The target is a Cro/Cl family transcriptional regulator: MQIVLYQLRKQNDISQEKMADVIGKTSVSYRNKELGRTDFSSSEMFKIANFFHKSISEIFIDNTTQSVN

The starting binder is a nanobody, numbered sequentially along its chain: QVQLVESGGGLVQAGGSLRLSCAVSGRTVSTYVMGWFRQAPGKEREFVATIFPGDGFTLYADSVKGRFTISRDTAKNMVFLQMNSLKIEDTALYYCAVEDDSVPGEFGDDKGYAYWGQGTQVTVSS

The predicted pose of the binder on its target:
Amino acid sequence: MQIVLYQLRKQNDISQEKMADVIGKTSVSYRNKELGRTDFSSSEMFKIANFFHKSISEIFIDNTTQSVN
Amino acid sequence: QVQLVESGGGLVQAGGSLRLSCAVSGRTVSTYVMGWFRQAPGKEREFVATIFPGDGFTLYADSVKGRFTISRDTAKNMVFLQMNSLKIEDTALYYCAVEDDSVPGEFGDDKGYAYWGQGTQVTVSS
Repeated sequence: MQIVLYQLRKQNDISQEKMADVIGKTSVSYRNKELGRTDFSSSEMFKIANFFHKSISEIFIDNTTQSVN
Repeated sequence: QVQLVESGGGLVQAGGSLRLSCAVSGRTVSTYVMGWFRQAPGKEREFVATIFPGDGFTLYADSVKGRFTISRDTAKNMVFLQMNSLKIEDTALYYCAVEDDSVPGEFGDDKGYAYWGQGTQVTVSS
């Protein structure tokens, strides 16, 4: 799960639909990426980073350190 | 098919503790968003707790934070709700739910969950 991204979105009261619009995907696709089921592309990560005015490393965590089953 | 079966409900005195269990089949509890909800008579169903896939990040409704703990056992494919310091207002039918990866919805909202158990009754008496 992209926990920092989730927390940023919730702290700013932003919907999954709005974030999906930012990356040009469906709400379901965004939801699955935020949960860590599928990866964000480099392009999508840059769009999100620009949207929050932060660097990619401030928002996205390495999924290899998560307990993914 | 996806099935959820809650157990562990019952009658308990205020200030007491109770542990709810949810046996899940058709979905792996460590790879899907799992939640607990409750519905008191005459009220809308309300969010209680969520456990996220992977690292097991958790969310709680303000009304239960610090008293309730959601957890899971991946080997047994079960989800639990440990309820401590129970209050009369915690009396409700408690539901376990699992999300569907093809349906949109927020994780603290019942619209984010596609499959539900039948519920287990928790009654807190004075």

All structures and binding outcomes described here are computational predictions, not measurements.

Probably, E99Q leaves the binder holding the target far less tightly than the starting design, which serves as the template. In the template, E99 of CDR3 forms salt bridges with target R31 and R37 and rests against R31. Glutamine is similar in size but uncharged, and the mutant cannot be placed reliably on the target, suggesting that these arginines need an acidic partner.

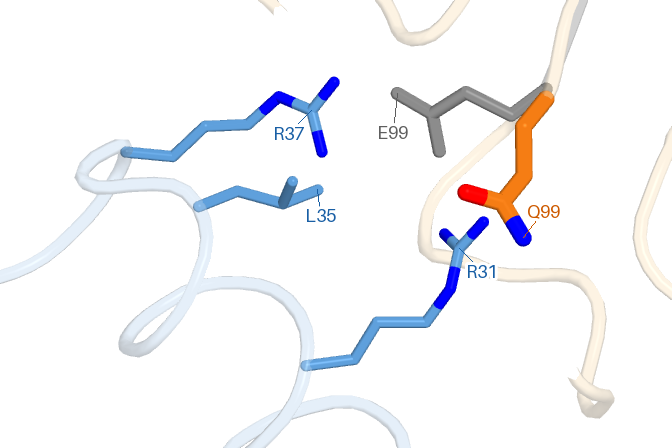
E99Q overlaid on the template's pose, with the old side chain gray, the new one orange and target R31, L35 and R37 blue. Each close-up shows one of several predicted models, with close polar atoms joined by dashes; the discussion ignores those that don't recur across predictions.

If the binder undergoes S102P, its complex is predicted to form far less readily. S102 in CDR3 only grazes target V28, so its contacts do not explain why the mutant lacks a well-defined binding mode. Proline may restrict the backbone in a way that displaces neighboring loop residues.

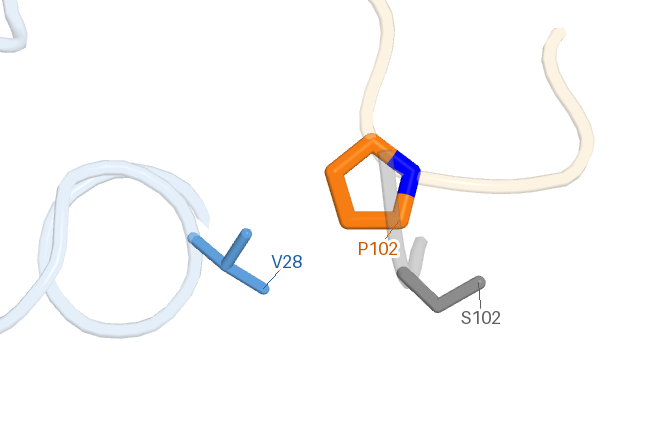
S102P beside target V28.

The binder bearing D55E is expected to stick to the target about as well as the template. Neither acid makes a lasting contact from this CDR2 position, so the extra length apparently offers nothing. The template keeps D55.

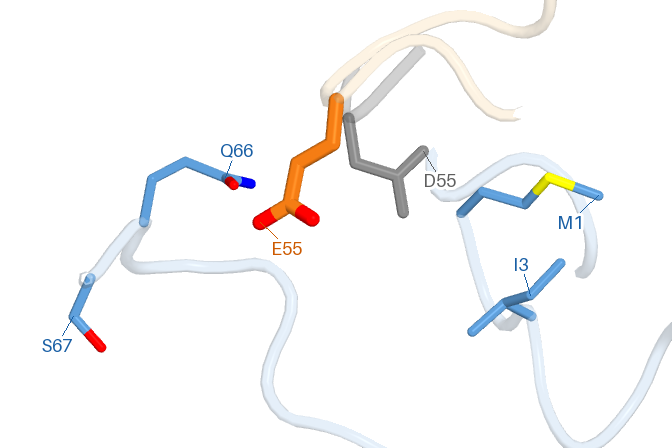
D55E with target M1, I3, Q66 and S67.

T31E, within CDR1, is predicted to disfavor binding. T31 is linked to target R37 by a backbone hydrogen bond, whereas the mutant's placement is uncertain. Glutamate could in principle keep such a bond, so its size or charge may instead unsettle the loop.

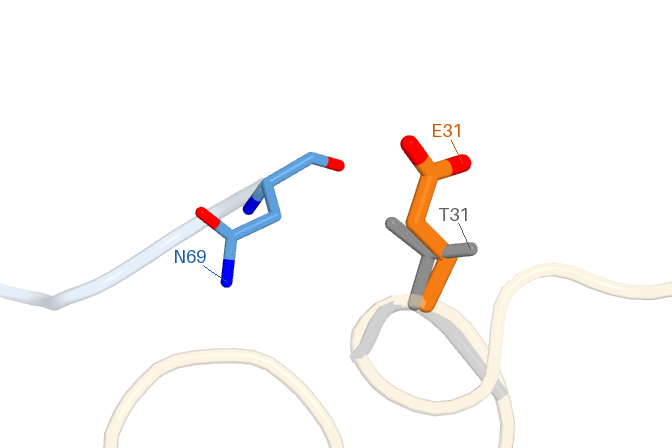
T31E overlaid on the template's pose, with target N69.

If F107D were made, binding would probably be compromised. The ring of F107 in CDR3 lies against target Y6, R31 and L35, and with aspartate no dependable arrangement emerges. A short, charged side chain is presumably a poor cover for these nonpolar surfaces.

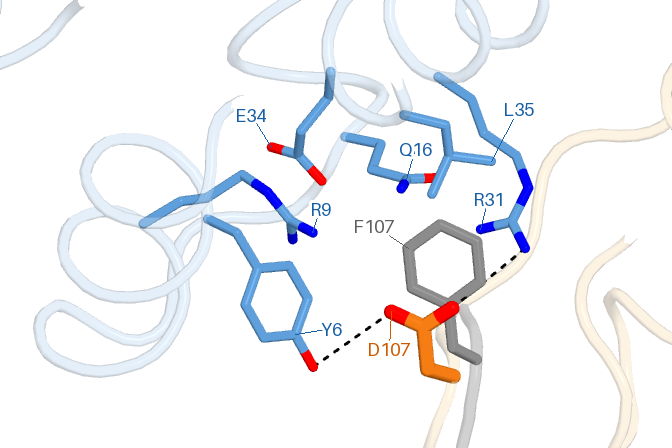
F107D among target Y6, R9, Q16, R31, E34 and L35.

Probably, V33I weakens the binder's hold on the target. V33 in CDR1 nestles against target L35, while the mutant has no clear docking position. Isoleucine is also hydrophobic, which suggests there is little room for its additional carbon.

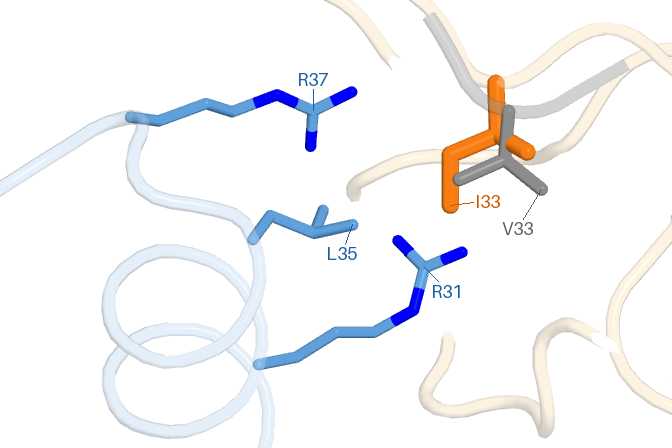
V33I with target R31, L35 and R37.

If the binder undergoes D55V, its complex is expected to form about as readily. Valine brushes target I3 and Q66, where aspartate has no persistent partner. These glancing contacts seem to add little, and the edit is not kept.

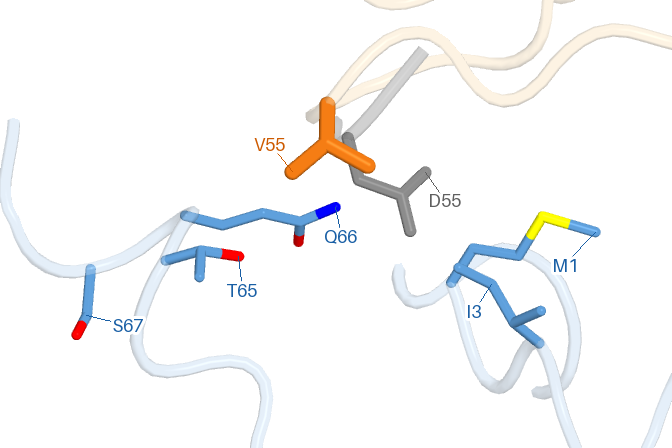
D55V with target M1, I3, T65, Q66 and S67.

The binder bearing E106A is predicted to stick far worse than the template. E106 in CDR3 forms salt bridges with target R9 and K10 and lies against Q16. Alanine has neither the charge nor the reach for this basic patch, which may explain why the mutant finds no convincing fit.

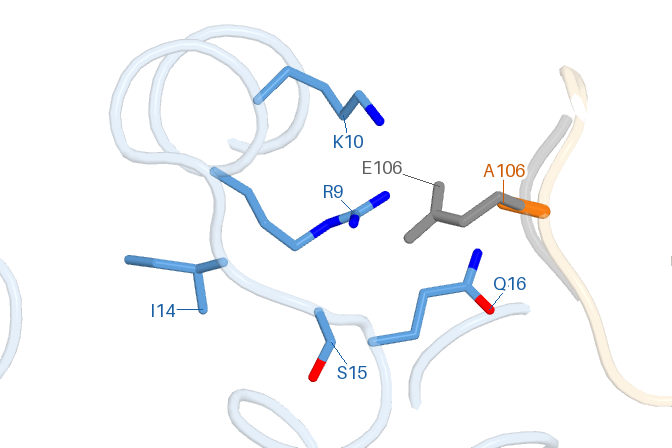
E106A overlaid on the template's pose, with target R9, K10, I14, S15 and Q16.

F52M, within CDR2, strongly favors predicted binding. F52 touches target M1 and L35, whereas methionine keeps only M1. Elsewhere, binder D55 gains a hydrogen bond to the backbone of target M1, and binder F107 now also meets M1. A slimmer, flexible side chain may let the surrounding residues settle around the target's N-terminus. This mutant becomes the template.

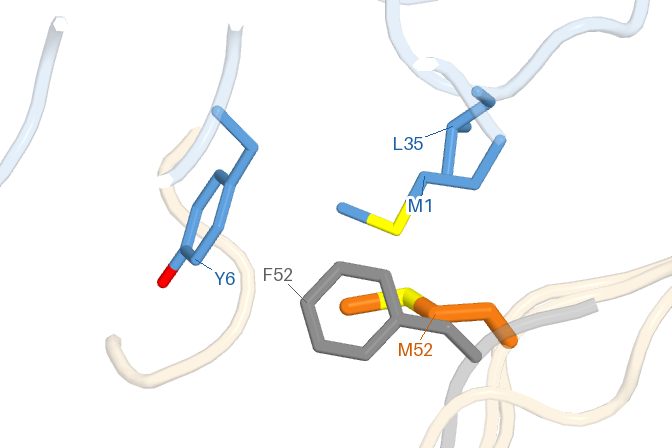
F52M with target M1, Y6 and L35.

If E106Y and F107M were made together, binding would probably be severely compromised. The edits remove both the acid that pairs with target R9 and K10 and the ring that covers target M1, Y6, R31 and L35, and the mutant cannot be positioned with confidence. The charge loss echoes E106A, but the two effects cannot be separated here.

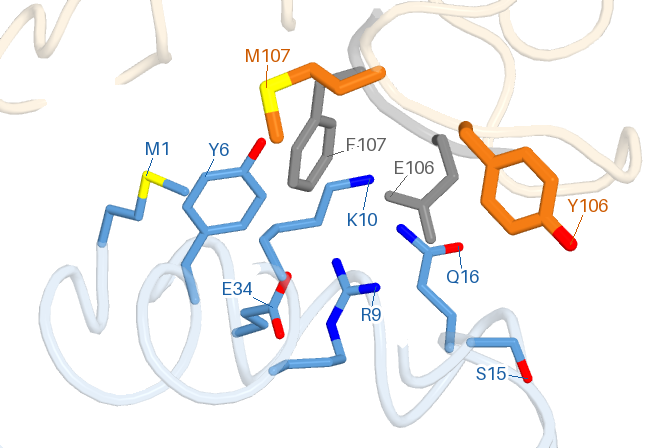
E106Y and F107M overlaid on the template's pose, with target M1, Y6, R9, K10, Q16 and E34.

Probably, F107Y leaves the binder gripping the target more tightly. Tyrosine preserves the ring's contacts with target M1, Y6, R31 and L35, and adds packing and a hydrogen bond with E34. The gain plausibly comes from the hydroxyl reaching an acid at the edge of the nonpolar patch. F107Y joins F52M in the template.

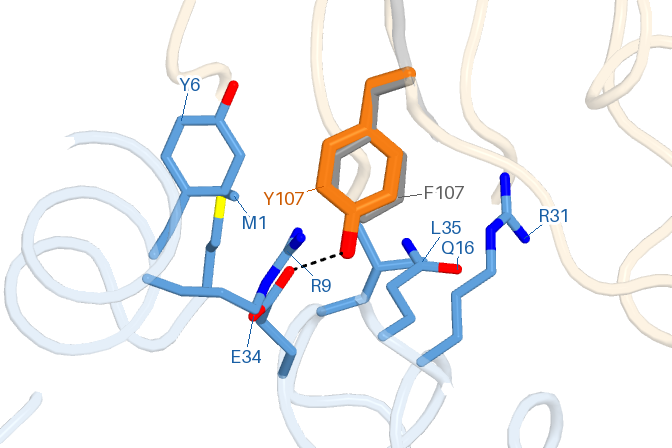
F107Y among target M1, Y6, R31, E34 and L35.

If the binder undergoes Y32S and E99D, its complex is predicted to form more readily. Position 32 in CDR1 only skims target R37 before and after. D99 retains the salt bridges to target R31 and R37 and also packs against R31, which E99 in this template does not. Backbone hydrogen bonds appear from binder D100 to target R37 and from binder G112 to target R31, while that from D55 to target M1 disappears. The shorter acid may draw CDR3 closer, although neither edit can be credited alone. Both enter the template.

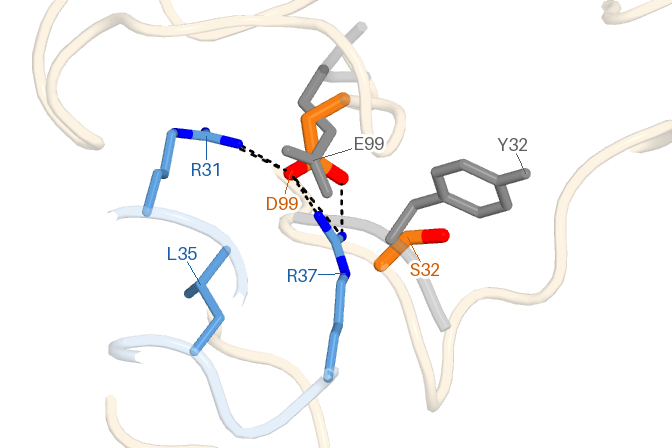
Y32S and E99D with target R31, L35 and R37.

The binder bearing G112R is expected to stick far worse than the template. G112 in CDR3 makes a backbone hydrogen bond to target R31, whereas arginine finds no stable partner. Binder D99 stops packing against R31, and D100 and D101 lose their backbone bonds to target R37 and N32, respectively. New contacts of binder D55 with target M1 and binder P104 with target S27 do not compensate. A bulky cation near R31 may push the loop out of position.

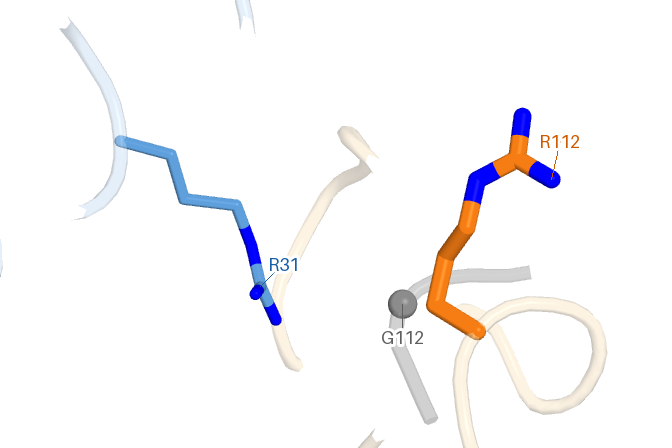
G112R beside target R31.

T28S, within CDR1, has an essentially neutral influence on predicted binding. Neither threonine nor serine engages the target consistently, so the lost methyl group seems unimportant. The template is unchanged.

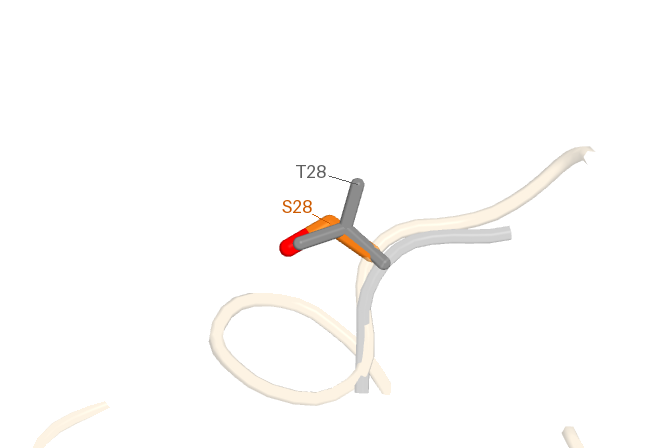
T28S, with no target residue near enough to be drawn.

If D55R were made, binding would probably be largely untouched. Arginine trades a faint contact with target M1 for a hydrogen bond to the backbone of target N63. As with glutamate and valine, the chemistry at this position appears to matter little, and D55 stays.

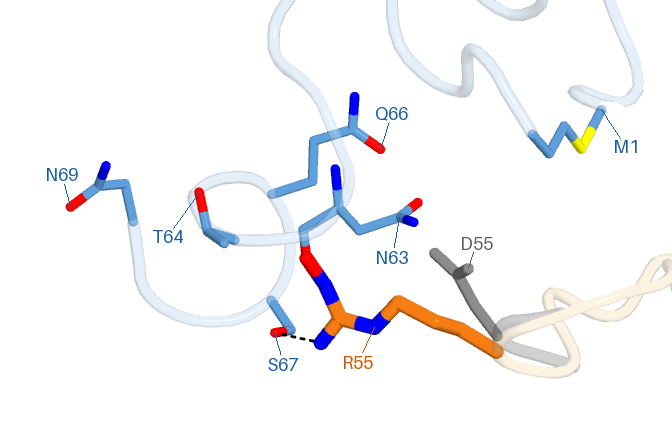
D55R with target M1, N63, T64, Q66, S67 and N69.

Probably, D55R combined with D101P leaves the binder holding the target about as tightly. Position 55 shifts from lightly touching target M1 to lightly touching Q66. In CDR3, P101 keeps the backbone hydrogen bond to target N32, although binder D100 loses its bond to target R37. Position 101 thus seems to act mainly through its backbone. Neither edit is carried forward.

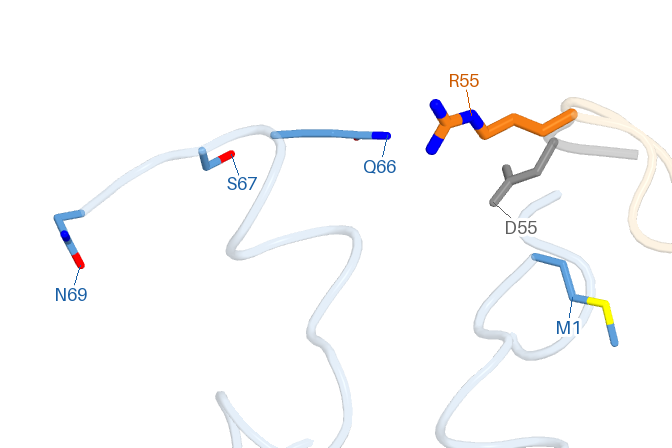
D55R with target M1, Q66, S67 and N69.

M52Y and G56L, both within CDR2, together disfavor modelled binding. Y52 still meets target M1 and adds a hydrogen bond to target Y6, while position 56 has no regular contact in either form. However, binder L59 parts from target Y6, binder Y107 parts from target M1, and binder G105 loses its backbone bond to target Q16. Crowding by a ring at 52 would agree with the F52M result, but replacing the flexible G56 could also contribute.

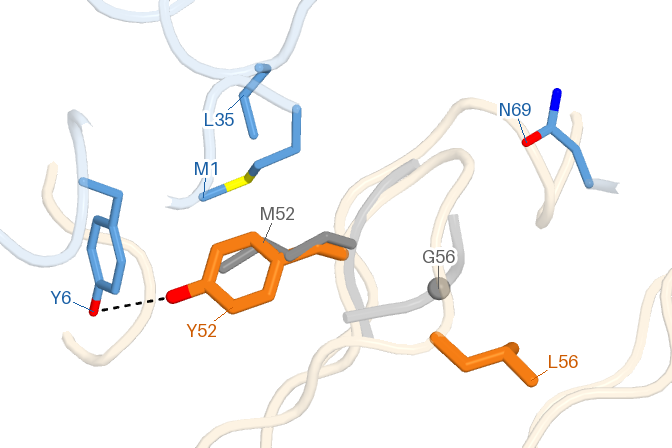
M52Y and G56L with target M1, Y6, L35 and N69.

If Y107I were made, binding would probably be greatly impaired. Y107 spans target M1, Y6, R31 and L35 and hydrogen-bonds to E34, whereas the mutant yields no trustworthy complex. Isoleucine has neither a flat ring nor a hydroxyl, so hydrophobicity alone appears insufficient here.

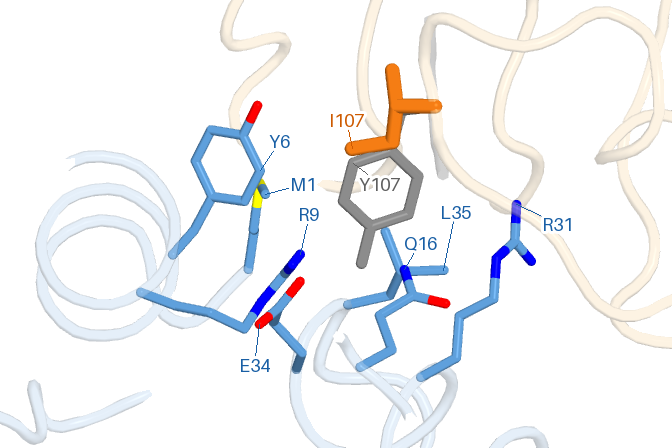
Y107I overlaid on the template's pose, with target M1, Y6, R31, E34 and L35.

The best design carries Y32S, F52M, E99D and F107Y and is predicted to bind far better than the starting nanobody: QVQLVESGGGLVQAGGSLRLSCAVSGRTVSTSVMGWFRQAPGKEREFVATIMPGDGFTLYADSVKGRFTISRDTAKNMVFLQMNSLKIEDTALYYCAVDDDSVPGEYGDDKGYAYWGQGTQVTVSS

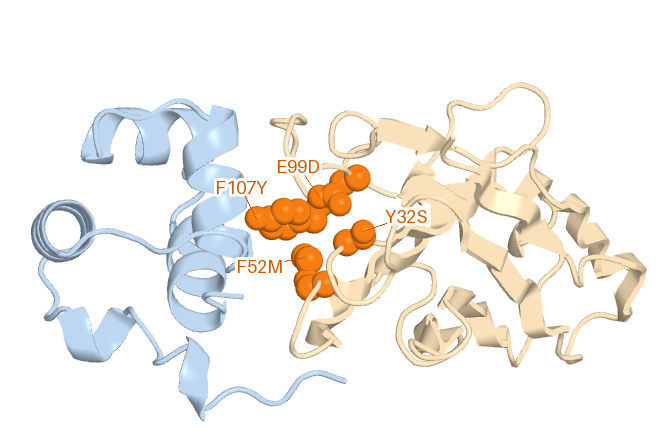
The final complex, with the target pale blue, the binder pale orange and the side chains that differ from the start as orange spheres.

The predictions favor a binder whose CDR3 brings acids to the target's basic patches and an aromatic ring to its nonpolar surface. Position 99 calls for a negative charge facing target R31 and R37, with aspartate preferred when accompanied by S32. Position 106 suits glutamate, facing target R9 and K10. At 107, tyrosine is the best residue tried, covering target M1, Y6, R31 and L35 while bonding to E34. Backbone hydrogen bonds from binder T31, D100, D101, G105 and G112 support these side chains. Alongside them, binder V33, M52, P53, F57 and L59 cover target M1, I3, Y6 and L35, with valine favored over isoleucine at 33 and methionine over phenylalanine at 52.

The predictions argue against removing the acid at 99 or 106, giving up the ring at 107, or introducing glutamate at 31, proline at 102 or arginine at 112. The edits tried at 28 and 55 make little computed difference, even when they add a hydrogen bond.